The binder covered a mixed surface on a bacterial GIY-YIG domain-containing protein: strands bearing both hydrophobic and charged side chains, a neighboring helix, and loops rich in lysine and arginine. It was an antibody Fv, and its VH and VL chains are each numbered sequentially here. All structures and outcomes below come from computation, not from measurement.

Target sequence: MHYVYILKSEKDNRLYIGYSSDLKNRIKDHNEGLVGATKHRRPLELIYYEAYNDKKLAREREIQLKKFGSSYQGLIKRLKLK

Starting design: VH: EVQLQESGPSLVKPSQTLSLTCSVTGDSINSSSWSWIRKFPGNKLEYMGYIMLSDYTSYHPSLKSRISITRDTSKNQYYLQLNSVTTEDTATYYCASNMKNVWGAGTTVTVSS VL: DIVLTQSPATLSVTPGDSVSLSCRASQSVSDYLHWYQQKSHESPRLLIKYATTLLSGIPSRFSGSGSGTDFTLSINSVETEDFGMYFCQQVLYSPRTFGGGTKLEIK

Structure prediction before any mutation:
Amino acid sequence: MHYVYILKSEKDNRLYIGYSSDLKNRIKDHNEGLVGATKHRRPLELIYYEAYNDKKLAREREIQLKKFGSSYQGLIKRLKLK
Amino acid sequence: EVQLQESGPSLVKPSQTLSLTCSVTGDSINSSSWSWIRKFPGNKLEYMGYIMLSDYTSYHPSLKSRISITRDTSKNQYYLQLNSVTTEDTATYYCASNMKNVWGAGTTVTVSS
Amino acid sequence: DIVLTQSPATLSVTPGDSVSLSCRASQSVSDYLHWYQQKSHESPRLLIKYATTLLSGIPSRFSGSGSGTDFTLSINSVETEDFGMYFCQQVLYSPRTFGGGTKLEIK
Repeated sequence: MHYVYILKSEKDNRLYIGYSSDLKNRIKDHNEGLVGATKHRRPLELIYYEAYNDKKLAREREIQLKKFGSSYQGLIKRLKLK
Repeated sequence: EVQLQESGPSLVKPSQTLSLTCSVTGDSINSSSWSWIRKFPGNKLEYMGYIMLSDYTSYHPSLKSRISITRDTSKNQYYLQLNSVTTEDTATYYCASNMKNVWGAGTTVTVSS
Repeated sequence: DIVLTQSPATLSVTPGDSVSLSCRASQSVSDYLHWYQQKSHESPRLLIKYATTLLSGIPSRFSGSGSGTDFTLSINSVETEDFGMYFCQQVLYSPRTFGGGTKLEIK
């Protein structure tokens, strides 16, 4: 399975969008400070994920969410996030 | 106005399993990580572990062989199971979330024969 | 595990006094240090997050300072409602750990 996930930082209350084929180990890496983009934003909480059986579909979804356009805004509304 | 309520037995015999429930109201169990914390006699606090979405758990290393934290989204509850308890596990147990800045009132569990 | 050492263990004061409570970490936790108050028969109450950020609804007589290994909670002009236990907590390293607490009591 291939995961597109959203973390929320307890420190700054902002989101992080990522991709992984091993979600639990990726969350551990984030919180151990092994991911440069989030090491100063710890602790991170997993608040949403999507699972795909096709890596290309997961990567395309990640790309669309990272544009912060209608796909992102629709998801944020559905999750009741600001 | 997220609220947390612990429930379970107040007395457990040595070698048995301690099972506690935390009922969450005012928000979805999916919206945060949820923790168990205990306070021993003498005012010492221990962060036991937490659970978050996808059933990701993180446990205190000294407890990892006997602790289980689980959740049930249909009941909006999460649970603590602590196996093979001893008198050293006598404590007040709290459920909590840092993200939501909320703690339950706590439940005191005595382990005694 | 990160050990947090709080001092003094007990602090006896008269209302109106100003006090400082110390928390020292066994290794740097940057600014990942929270302060809690716990009164008798209550759950802990978060006062300050990330060393210096005062939570909404907490009186301005509370303040936090420090970074790395040495942290201070200050109470300017203690009020009778402030007596109780104070705990620091580090949240950078797993497992998250608490200090042993400082009891603030009336003299």

At the start, VH lay along the target's E45 to Y49 strand and reached K24 and I27 on the helix. VL met the loops around the target's K11 and R42.

## Candidate 1: VH N98D

There was reason to expect that VH N98D would weaken binding. The asparagine, in CDR-H3, had only grazed the target's E10, and with aspartate the complex had no reliable pose. Placing a negative charge near a glutamate may have caused repulsion. The starting design remained the working design.

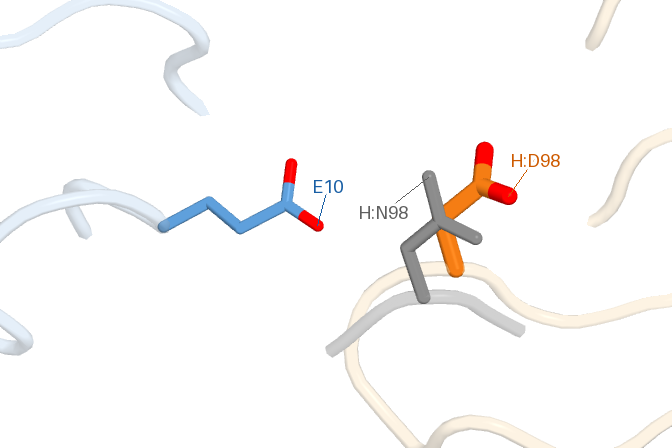
VH N98D near the target's E10, with the old side chain in gray, the new one in orange and target residues in blue. In every panel, a dashed line is a polar contact in that particular model; only those that persist from model to model count as bonds in the text.

## Candidate 2: VH S33A

Bearing VH S33A, the binder was predicted to bind more strongly. This CDR-H1 serine had hydrogen-bonded to the target's E45 through both backbone and side chain. Alanine kept the backbone bond and the packing, so the hydroxyl was apparently dispensable, perhaps because it cost more to bury than it repaid. The mutation joined the working design.

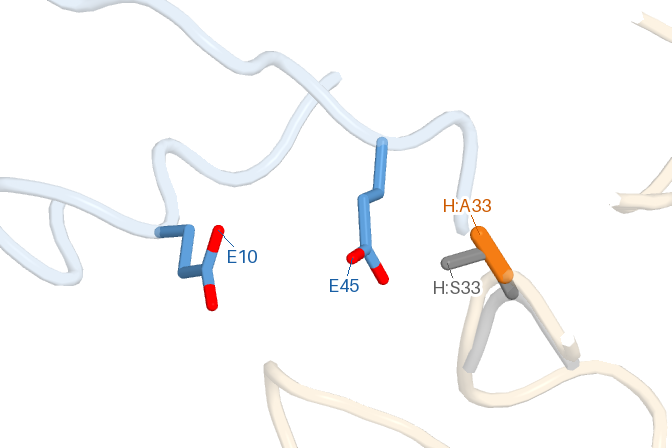
VH S33A with the target's E10 and E45.

## Candidate 3: VL Y32W

With VL Y32W, the modelled hold on the target loosened sharply. The CDR-L1 tyrosine had rested against the target's K11 and R42 and hydrogen-bonded to the backbone of H40 and R42. Tryptophan packed against H40 and R42 but lost those bonds and the K11 contact. VL Y50 gained a bond to the R42 backbone, yet the larger ring, lacking a hydroxyl, seemed a poor match for this loop.

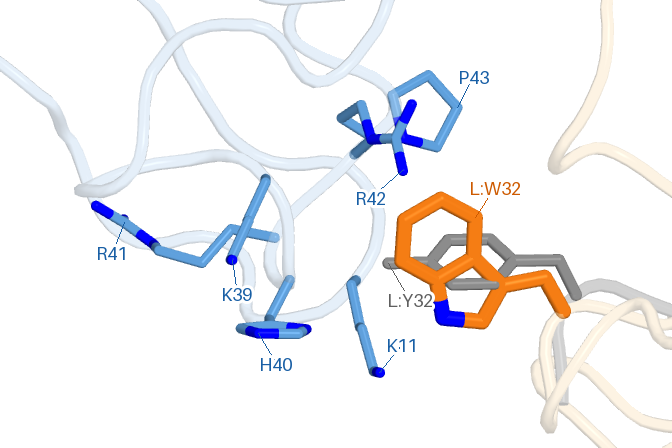
VL Y32W with the target's K11 and its K39 to P43 loop.

## Candidate 4: VL R96M

For VL R96M, the computed verdict was strongly unfavorable. The CDR-L3 arginine had only brushed the target's P43, yet methionine left no dependable pose. That faint contact does not explain the result, though the positive charge may have mattered.

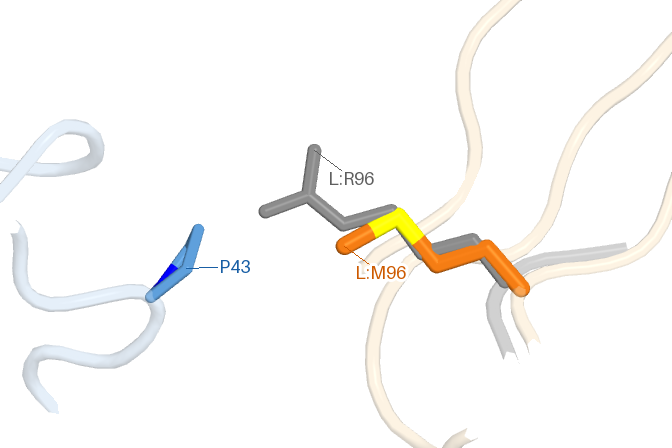
VL R96M near the target's P43, with the variant laid onto the earlier design's pose.

## Candidate 5: VH S32G

VH S32G was expected to make binding much weaker. In CDR-H1, the serine's hydrogen bond to the target's E45 gave way to a bond between the glycine and L46 backbones. VL V91 also gained contact with the target's P43, and VL R96 a salt bridge to E10. Glycine may have made the loop too flexible for these gains to help.

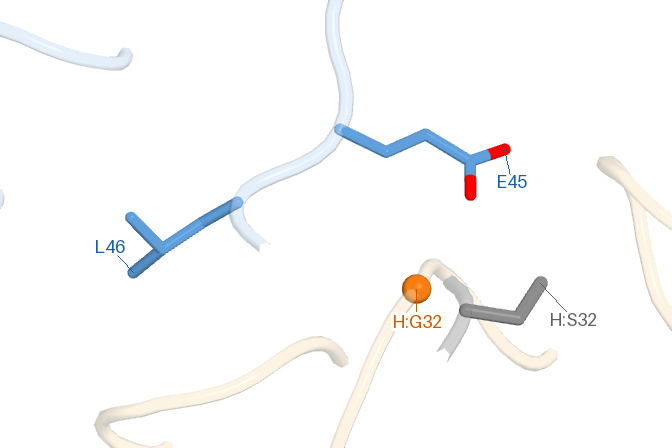
VH S32G with the target's E45 and L46.

## Candidate 6: VH S31F

Carrying VH S31F, the binder was predicted to bind far less strongly. Serine and phenylalanine alike made only glancing contact with the target's I47, and VL R96 gained a salt bridge to E10. These contacts leave the decline unexplained.

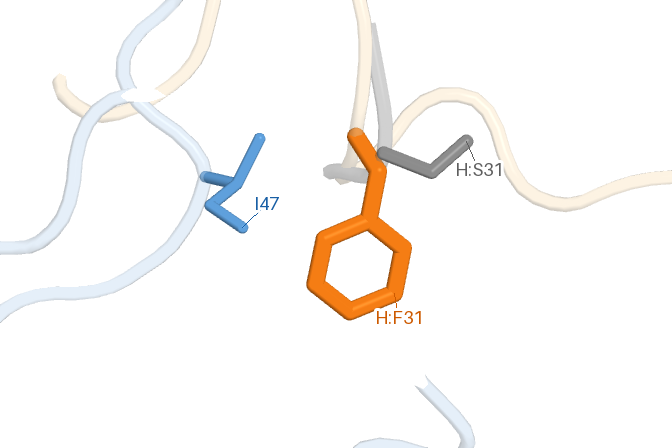
VH S31F near the target's I47.

## Candidate 7: VH S32T

With VH S32T, the predicted hold was about unchanged. Threonine preserved the hydrogen bond to the target's E45, and its extra methyl brought no evident benefit. The working design still differed from the start only by VH S33A.

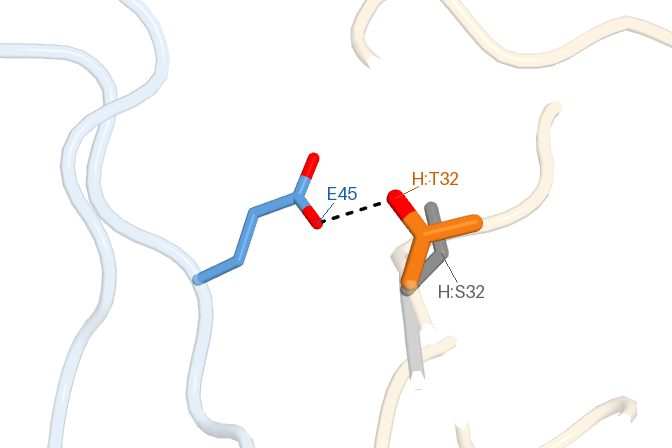
VH S32T with the target's E45.

## Candidate 8: VL L92F

The modelled verdict on VL L92F was unfavorable. The CDR-L3 leucine had lightly touched the target's N31 and R42, whereas phenylalanine grazed only R42. VH S32 also lost its bond to the target's E45, suggesting that the ring shifted the fit without adding useful packing.

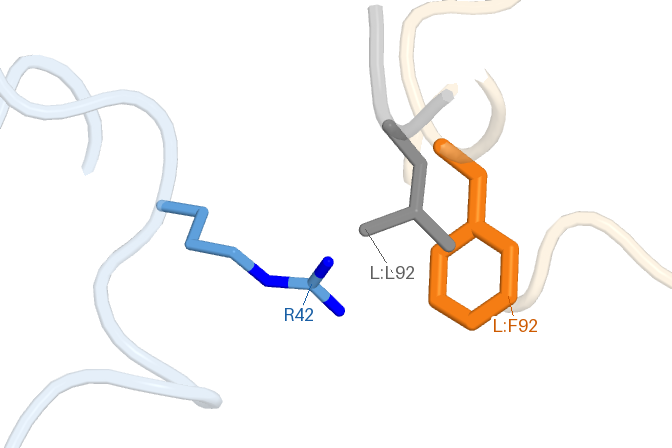
VL L92F near the target's R42.

## Candidate 9: VH A33S, M52Q and M99R

There was reason to expect much weaker binding from VH A33S, M52Q and M99R together. VH A33 had contacted the target's E45, M52 in CDR-H2 had lain against E45 and L46, and M99 in CDR-H3 against K8, E10 and E45. No trustworthy pose remained. Making all of these positions more polar may have spoiled their packing, but the blame cannot be divided among them.

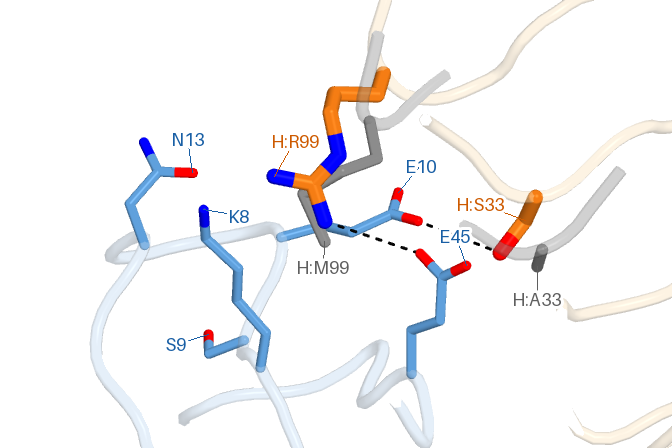
VH M99R and A33S with the target's K8, S9, E10, N13 and E45.

## Candidate 10: VH S32A, VH M99L and VL V29I

Bearing VH S32A, VH M99L and VL V29I, the binder was predicted to bind more strongly. Leucine kept the methionine's packing against the target's K8, E10 and E45. Alanine gave up the serine's bond to E45 and only skimmed E45 and I47, while VL position 29 had no consistent target contact before or after.

Elsewhere, VL R96 formed a salt bridge to the target's E10, VL V91 met P43, and VL Y50 bonded to the R42 backbone. VL Y32 lost its own bond to that backbone and its K11 contact, and VH Y56 lost contact with K28. The interface seemed to have resettled, with no single mutation clearly responsible. All three were carried forward.

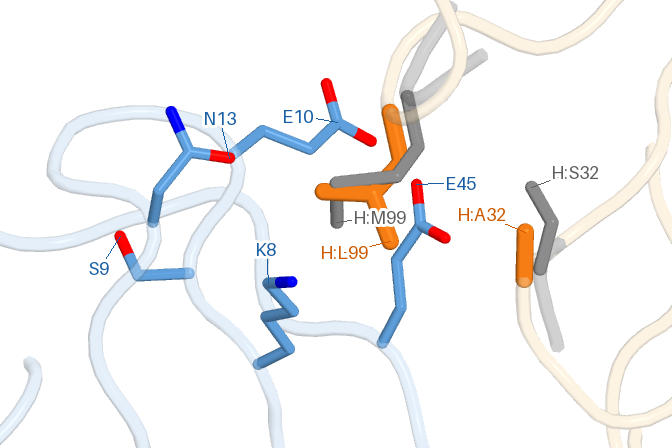
VH M99L and S32A with the target's K8, S9, E10, N13 and E45.

## Candidate 11: VH A33Y, VH M52Y and VL R96M

With VH A33Y, VH M52Y and VL R96M, the computed hold loosened greatly. No reliable pose emerged. The tyrosines may have crowded the target's E45 and L46, where smaller residues had packed, and methionine could not keep the arginine's salt bridge to E10. Since VL R96M alone had already unsettled the pose, the tyrosines cannot be judged separately.

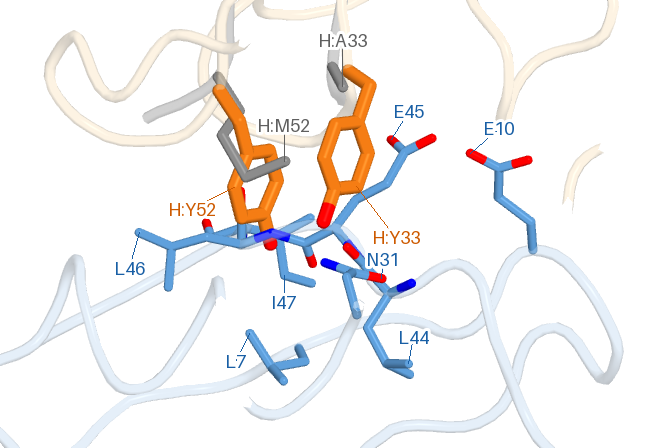
VH M52Y and A33Y near the target's E10 and L44 to I47, with the variant laid onto the earlier design's pose.

## Candidate 12: VH S31I

For VH S31I, the predicted verdict was strongly unfavorable. Isoleucine, like serine, scarcely reached the target's I47, and VL Y50 lost its bond to the R42 backbone. As with phenylalanine, a larger hydrophobic group found no extra packing here, though the contacts do little to explain so large a drop.

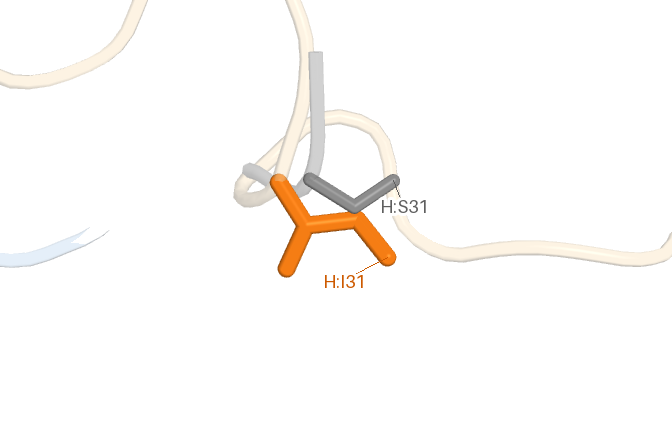
VH S31I, with no target residue close enough to be drawn.

## Candidate 13: VH N98K

VH N98K was expected to weaken binding greatly. By now the asparagine hydrogen-bonded to the target's E10. Lysine might seem a natural partner for glutamate, but it left no dependable pose. With aspartate also disfavored, the site probably suited a compact, neutral polar group better than either charge.

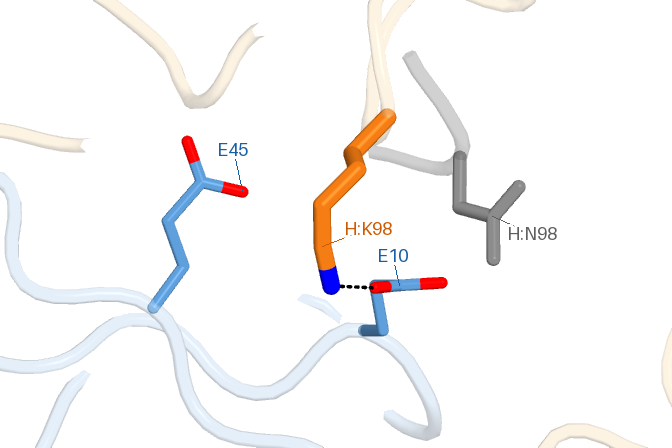
VH N98K with the target's E10 and E45.

## Candidate 14: VH S54Y

Carrying VH S54Y, the binder was predicted to bind more strongly. The CDR-H2 serine had touched only the target's Y49. Tyrosine kept that contact, extended across Y3, L23 and K24, and hydrogen-bonded to Y3. Its ring probably covered a largely hydrophobic patch that serine was too short to reach. The mutation entered the working design.

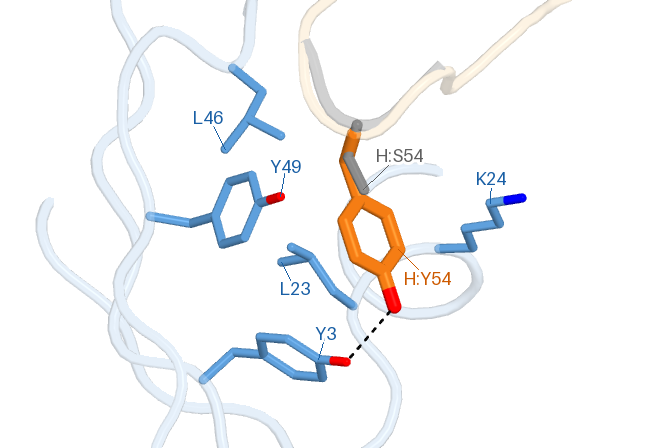
VH S54Y with the target's Y3, L23, K24, L46 and Y49.

## Candidate 15: VH Y56G

With VH Y56G, the modelled hold loosened. The CDR-H2 tyrosine had lain against the target's K24 and I27, while glycine made no lasting contact. VL Y50 gained contact with P43 but lost a bond to the K11 backbone. Uncovering the helix was the likeliest cost, and the tyrosine stayed.

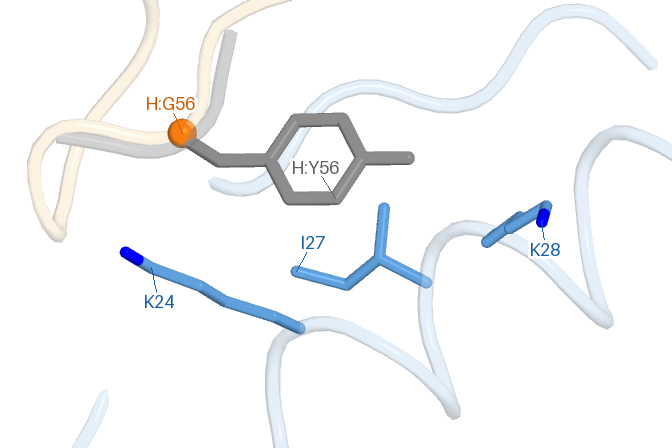
VH Y56G with the target's K24, I27 and K28.

## What the predictions favor

Candidate 14 was the best overall, combining VH S32A, S33A, S54Y and M99L with VL V29I. Its interface was modelled with confidence, and it was predicted to bind far better than the start.

Final design: VH: EVQLQESGPSLVKPSQTLSLTCSVTGDSINSAAWSWIRKFPGNKLEYMGYIMLYDYTSYHPSLKSRISITRDTSKNQYYLQLNSVTTEDTATYYCASNLKNVWGAGTTVTVSS VL: DIVLTQSPATLSVTPGDSVSLSCRASQSISDYLHWYQQKSHESPRLLIKYATTLLSGIPSRFSGSGSGTDFTLSINSVETEDFGMYFCQQVLYSPRTFGGGTKLEIK

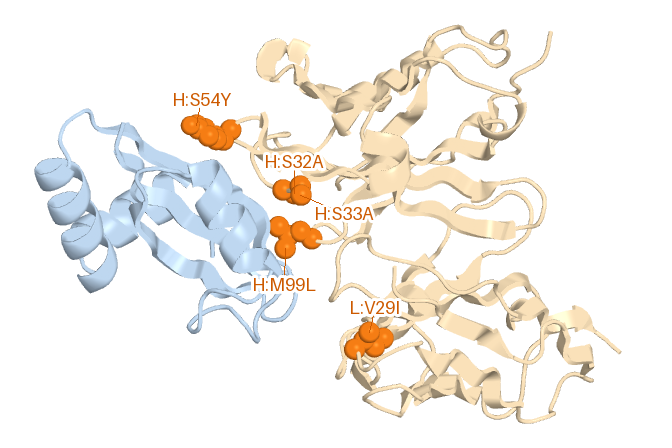
The final complex, with the target in pale blue, the binder in pale orange and side chains that differ from the start as orange spheres.

Around the target's E45 to Y49 strand, the predictions favored a small alanine at VH 33 and retained nonpolar packing from VH M52, L53 and L99. They favored tyrosines at VH 54 and 56 to cover the target's Y3, Y49 and adjoining helix. On the loops, the preferred design paired the target's E10 with neutral VH N98 and positive VL R96, and K11 with negative VL D31. VL Y32 and Y50 hydrogen-bonded to the loop backbones, and VL V91 rested on P43.

The predictions argued against either charge at VH 98, large hydrophobic residues at VH 31, glycine at VH 32 or 56, bigger side chains at VL 32 or 92, and methionine at VL 96. Added bulk helped most clearly where it could reach uncovered target surface.